A binder that meets a surface of mixed greasy and charged side chains must cover the greasy ones without stranding the charges away from water or a partner. Immunity protein 42 of a polymorphic toxin system from Flavobacterium posed this problem at a site where strands bearing phenylalanine, isoleucine and cysteine lay beside helical residues rich in lysine and glutamate.

The target sequence was: MIIGNKETFAVELTIDENNPKMGYAKLWLQNIFLGTNEDLIYLNGYLIYLIDELLNSKKINLEVEKLTKIEIFNLLKSSLKKRSDYAIIGSTFTDDFEIYSYSKNDDLFVLWKLNGHNDIIFSDLEKYGNEIQFACISQKEVEQIKEKTLEIIKLSI

The starting binder, a nanobody, was: QVQLVETGGGLVQAGGSLRLSCATSGFVTNIVTMGWYRQAPGKERELVASIFSTGSKEYADSVKGRFTISRDNAKNTISLEMNSLKPDDTAVYYCNIERNGSDDENNWGQGTQVTVSS

Backbone model:
């Protein structure tokens, strides 16, 4: 099922018939999906955690307005701290991706790429390019979609 | 490839108004950011105004209250309405687009000259 709008922000969700705490999911950000829905995950712990990481994105304190998406990605990756404050950890269904996110005003900016190598086993990622993806999504819409997703997960238990 | 064409520049007296327009070639999808930038001789290119896919807008402090950015989503065009123009607004104005799911190319127009005389 699709919760939300793929053109802005959506959750693609399939609840497991035998264990309704488990399922398959991926996110849609401006018509490009993030993650694989071929990995069985703990929905409340893995899917909702990823959405909360996006909602908790750090405010950008770097000048990004003149930068391309590649330059922004490399800037966020090159943080001199132990781990970039902008890195999104995610979970097993996003392990094949490198993900950064920042907030500006009431918007979330997400940059991601598929790591190109022969370890990718999921069929929905076989034709996924390794270009840097860049999306701008509304924090309010992400909050609304999170609430709808949580409601659906709870009703299936 | 996306081609960008700026129009609406010209010579105007201080206190006057101009409307810039930026058109895209063909149908463009997955736009993240559209914006106007300017570059005066001997200066770095600077942000003037931007509009995000969410509809949020951002303005440089020097143009707040005088300039208005707008977007026609059906045509993927942006406009910059410039009022109360000052000589310091004299520059070449460029439009720019950032997209999701495309090759990482610099999507800039040719620029349009705006000259504000005192």
């Amino acid at each position: 099922m699709i919760i939300g709008n793929k053109e802005t922000f959506a959750v693609e969700l399939t609840i497991d018939e035998n264990n309704p705490k488990m399922g398959y999911a991926k996110l849609w950000l401006q018509n490009i999906f993030l993650g694989t829905n071929e990995d069985l995950i703990y929905l409340n712990g893995y899917l909702i955690y990823l959405i909360d990481e996006l909602l908790n994105s750090k405010k950008i304190n770097l000048e990004v307005e003149k930068l391309t998406k590649i330059e922004i990605f490399n800037l966020l990756k090159s943080s001199l701290k132990k781990r970039s404050d902008y890195a999104i950890i995610g979970s097993t269904f996003t392990d094949d991706f490198e993900i950064y996110s920042y907030s500006k005003n009431d918007d979330l900016f997400v940059l991601w790429k598929l790591n190109g190598h022969n370890d990718i086993i999921f069929s929905d990622l076989e034709k996924y390019g390794n270009e840097i993806q860049f999306a701008c999504i509304s924090q309010k819409e992400v909050e609304q979609i999170k609430e709808k997703t949580l409601e659906i997960i709870k009703l299936s238990i | 490839q996306v081609q960008l064409v700026e129009t609406g520049g010209g010579l105007v007296q201080a206190g006057g108004s101009l409307r810039l327009s930026c058109a895209t070639s063909g149908f463009v999808t997955n736009i993240v950011t559209m914006g106007w930038y300017r570059q005066a001789p001997g200066k770095e290119r600077e942000l003037v105004a931007s509009i995000f896919s969410t509809g949020s807008k951002e303005y440089a402090d020097s143009v707040k209250g005088r300039f208005t950015i707008s977007r026609d989503n059906a045509k993927n065009t942006i406009s910059l309405e410039m009022n109360s123009l000052k000589p310091d607004d004299t520059a070449v104005y460029y439009c720019n687009i950032e997209r999701n799911g495309s090759d990482d190319e610099n999507n800039w127009g040719q620029g349009t000259q705006v000259t504000v005389s005192s």

All structures and binding effects came from a computer model, and none was measured. Numbering runs sequentially along each chain, without an antibody scheme, and residues belong to the binder unless marked as the target's. The nanobody lay against the site with its three binding loops, CDR1 to CDR3, and part of its framework. It served as the initial working design, and each trial was compared with the working design of the time.

The first trial, T33I in CDR1, was predicted to stabilize the complex. Threonine had made no lasting contact, whereas isoleucine packed against target F109 and F134. Exchanging a hydroxyl for more hydrocarbon probably suited these aromatic rings. Nearby, E58 traded its salt bridge with target K104 for a hydrogen bond to target N105. The edit entered the working design.

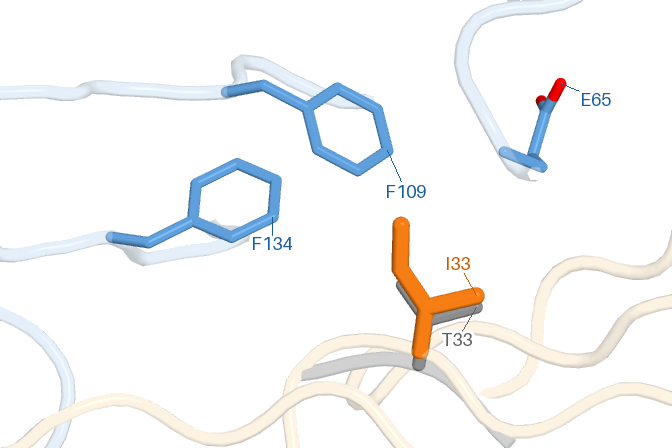
T33I beside target E65, F109 and F134, with the old side chain gray, the new one orange and target residues blue. Only one of the repeated predictions is pictured each time, with dashes for its possible hydrogen bonds; some don't hold up in repeat predictions, and the text doesn't count them.

With S50R in CDR2, predicted affinity stayed about level. Serine had only grazed target E65. Arginine packed against it but also brought positive charge near target K104, and I33 lost contact with target F109. Gains and losses may have cancelled, and serine stayed.

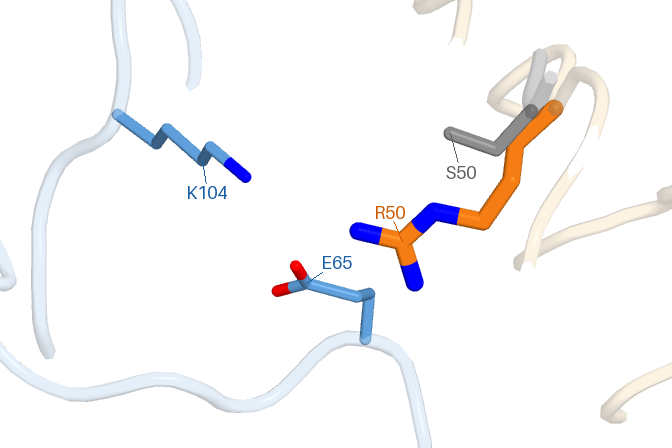
S50R with target E65 and K104.

The next trial combined V32F in CDR1 with D104S in CDR3, and the model judged the variant far less likely to bind. Valine had rested on target F134, A135 and C136, while aspartate had formed a salt bridge with target K69 and touched target I70. The variant could not be placed reliably. Crowding by the new ring or loss of the charge pair could have been responsible, but the trial did not separate them. Both edits were dropped.

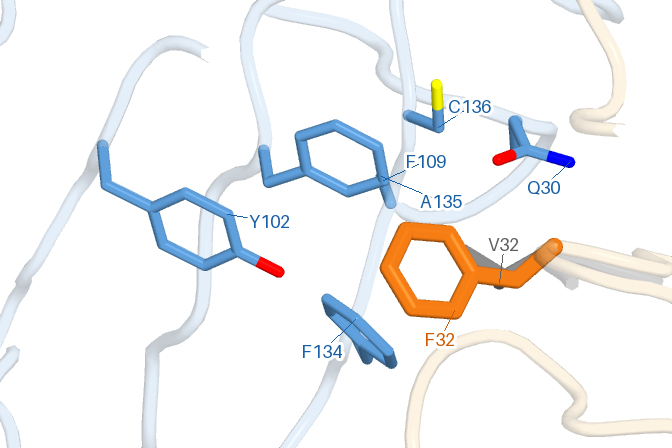
V32F laid onto the earlier pose, near target F109, F134, A135 and C136.

E98V in CDR3 made little difference to predicted affinity. Glutamate had packed against target K69 and F134, and the shorter valine kept only the contact with the ring. The negative charge therefore seemed dispensable, but valine offered no advantage and was not adopted.

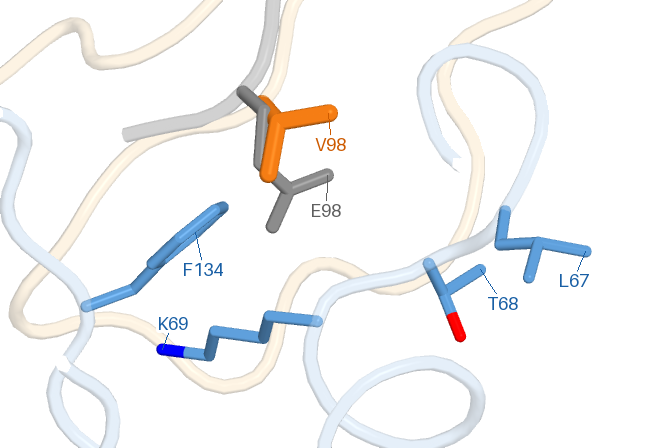
E98V with target K69 and F134.

Predicted affinity fell sharply with S53E in CDR2. Serine had hydrogen-bonded to target Q30 and the backbone of target C136, and with glutamate the model found no convincing arrangement. A longer, charged side chain was probably hard to accommodate so close to the strand. The edit was discarded.

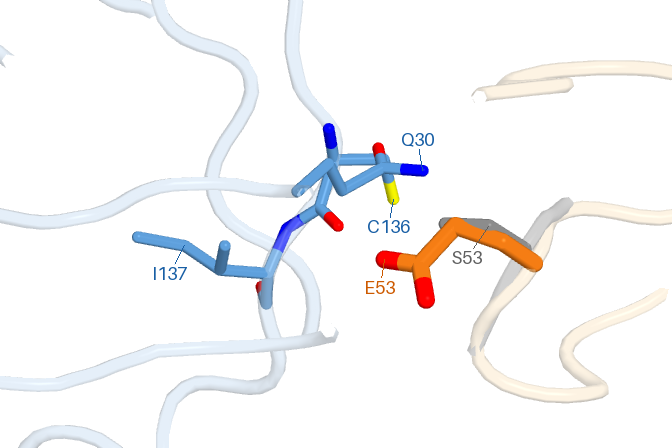
S53E laid onto the earlier pose, near target Q30, C136 and I137.

R99W in CDR3 raised predicted affinity and was carried forward. Both arginine and tryptophan merely brushed target K69, so direct contacts did not explain the gain. The changes lay elsewhere: V32 reached target F109, E98 packed against target T68, and framework Y37 hydrogen-bonded to the backbone of target K66. The edit may have altered how the loop sat.

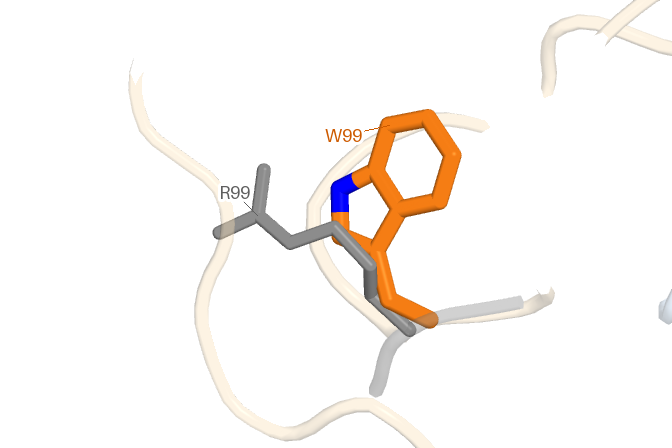
R99W, with no target residue close enough to be drawn.

By the model, T54N in CDR2 made binding much less likely. Threonine had hydrogen-bonded to target D107 and nestled against it and target C136, I137 and S138. The variant had no dependable modelled position. Asparagine can also form hydrogen bonds, but it lacks threonine's compact branch and methyl group, which suggested that shape mattered here. Threonine was retained.

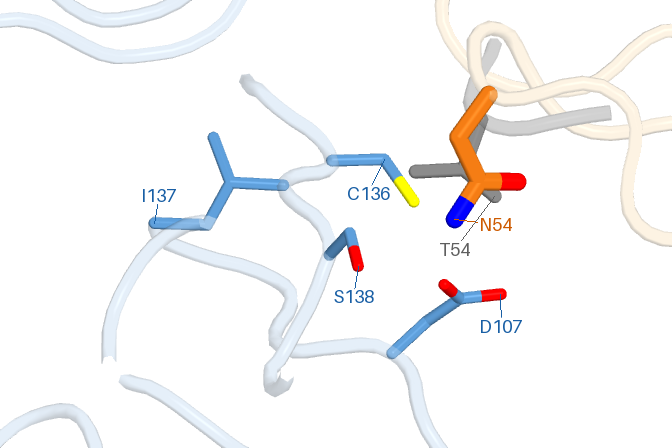
T54N laid onto the earlier pose, near target D107, C136, I137 and S138.

D103R in CDR3 was predicted to destabilize the complex severely. Aspartate had formed a salt bridge with target K69, whereas arginine hydrogen-bonded to the backbone of target L67. Y37 also lost its bond to target K66, and E98 its packing on target K69. A long, positive side chain near these lysines may have disturbed the fit, and the edit was rejected.

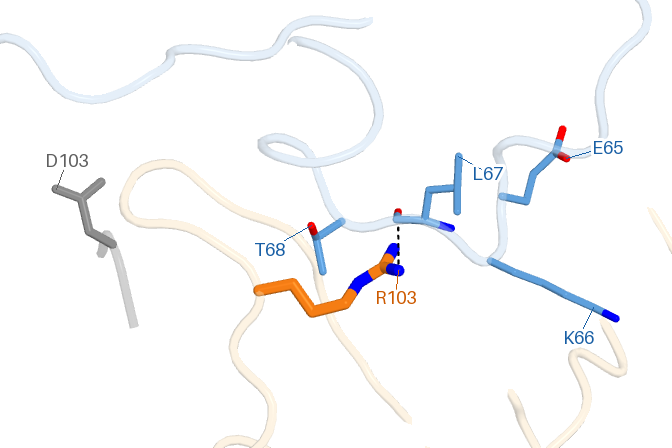
D103R with target E65, K66, L67 and T68, the old binder laid onto the new pose.

Another trial, S56R in CDR2, brought a large drop in predicted affinity. The serine hydroxyl had hydrogen-bonded to target D107, and the variant yielded no trustworthy structure of the complex. Although arginine can pair with aspartate, it may have been too long here or too near target K104. Serine remained.

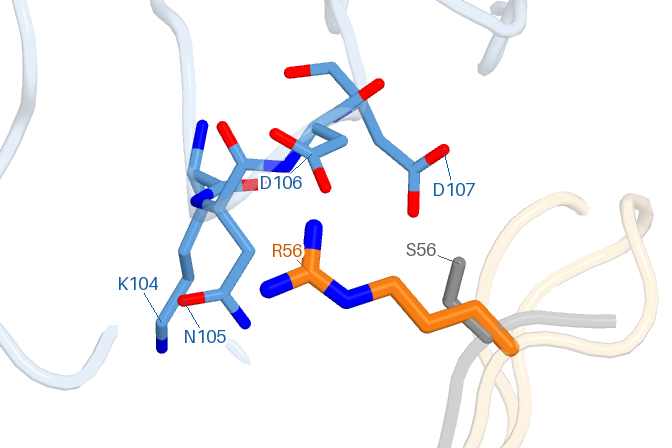
S56R laid onto the earlier pose, near target K104, N105 and D107.

E58D in CDR2 left the complex about as stable as before, by the model. In the working design, glutamate was again paired with target K104, packing against it and hydrogen-bonding to target N105. Aspartate kept the salt bridge, along with an unfavorable proximity to target E65, but lost the other contacts. Extra reach apparently counted for little, and the working design was unchanged.

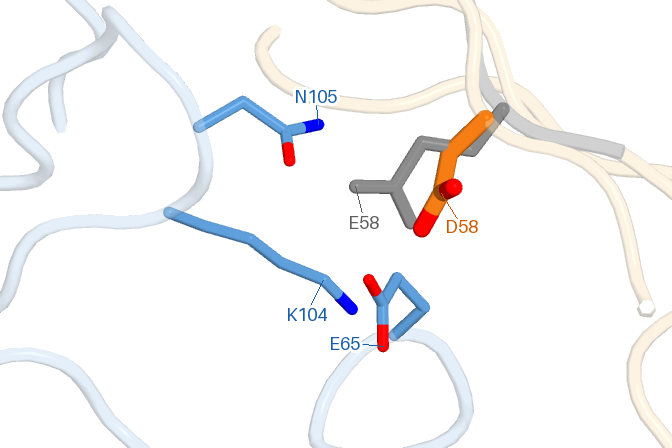
E58D with target E65, K104 and N105.

Predicted affinity scarcely moved with D103N, which was not kept. Asparagine gave up the salt bridge with target K69 and packed against target I70. Since the bridge could be spared, the earlier penalty for arginine more likely reflected its bulk or positive charge.

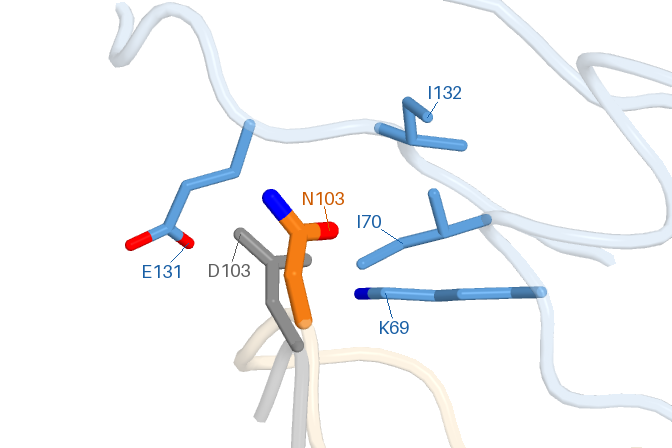
D103N with target K69, I70, E131 and I132.

I31A in CDR1 made the nanobody more likely to bind, by the model, and joined the working design. Both residues hydrogen-bonded to target Q30 through the backbone, which required no large side chain. With alanine, F52 packed against target E65, W99's backbone bonded to target K69, and N100 bonded to the backbone of target Q30, although contacts including Y37's bond to target K66 disappeared. Removing bulk may have let the loops settle differently.

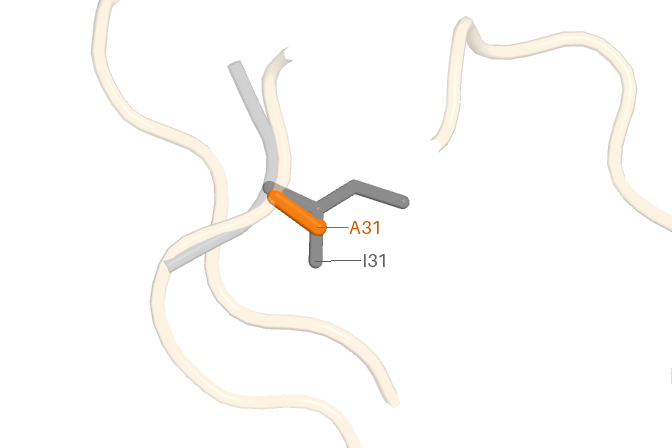
I31A, with no target residue close enough to be drawn.

E58D was then tried in this updated design, and predicted affinity held roughly steady. As before, aspartate preserved the salt bridge with target K104 and lost the hydrogen bond to target N105. Either acid seemed adequate, and glutamate stayed.

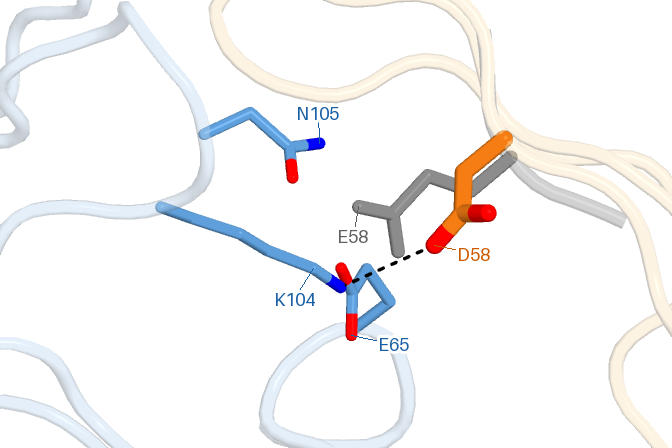
E58D in the updated design, with target E65, K104 and N105.

G101I in CDR3 was predicted to destabilize the complex greatly. Glycine had lain lightly against target I32, K69, I132 and Q133, and the variant could not be positioned with confidence. Isoleucine may have lacked room, or prevented a backbone turn that glycine allowed. The edit was set aside.

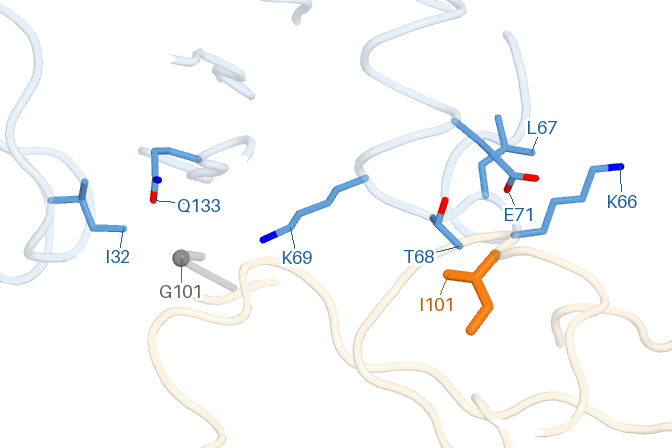
G101I laid onto the earlier pose, near target I32, K69 and Q133.

When S53A in CDR2 was paired with E98M in CDR3, predicted affinity rose, and both edits were kept. Alanine gave up serine's hydrogen bonds and only skimmed target Q30 and C136, suggesting that glutamate had fared poorly there through size or charge. At position 98, glutamate had touched target T68 and F134 and bonded to the backbone of target K69, whereas methionine packed against target E65, I72 and F134. Its flexible, nonpolar chain may have reached farther than valine's, but neither edit was tested alone, so the credit could not be assigned.

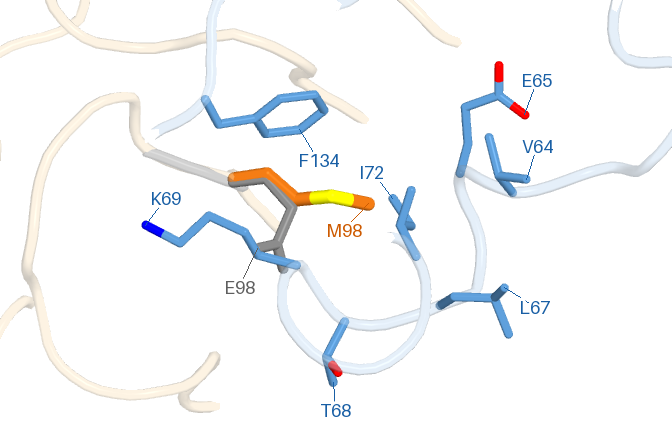
E98M with target E65, T68, K69, I72 and F134.

T29S in CDR1 had no appreciable effect on predicted affinity. Both residues made only glancing contact with target Q30, so the lost methyl group probably contributed little. Threonine was left in place.

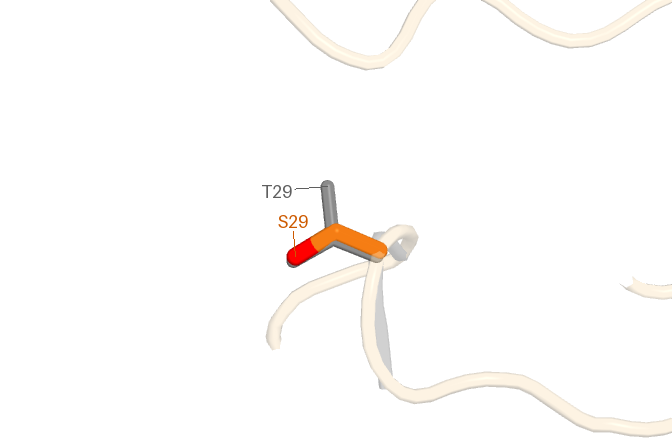
T29S, with no target residue close enough to be drawn.

The best design overall carried I31A, T33I, S53A, E98M and R99W. It had a confidently modelled interface and was predicted to be far more likely to bind than the starting nanobody.

Its sequence was: QVQLVETGGGLVQAGGSLRLSCATSGFVTNAVIMGWYRQAPGKERELVASIFATGSKEYADSVKGRFTISRDNAKNTISLEMNSLKPDDTAVYYCNIMWNGSDDENNWGQGTQVTVSS

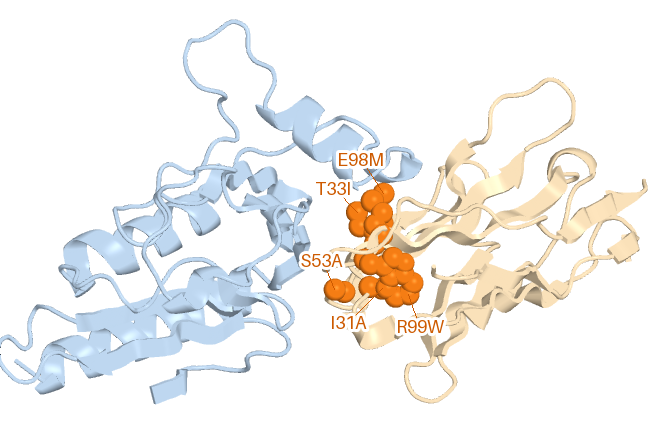
The whole final complex, with the target pale blue, the binder pale orange and the side chains changed from the start as orange spheres.

The predictions favored nonpolar cover for target F109 and F134, supplied by V32, I33, F52 and M98. Beside it, they favored the small hydroxyl side chains of T54 and S56 against target D107, and accepted either acid at position 58 opposite target K104. Y37 and N100 added hydrogen bonds to the target's backbone. Alanine suited position 31 and tryptophan position 99, probably indirectly, while position 53 accepted small residues and position 101 appeared to need glycine's compactness or flexibility. The changes to avoid, by the model, were long charged side chains at 53 and 56, asparagine at 54, isoleucine at 101, arginine at 103, and the combination of V32F with D104S.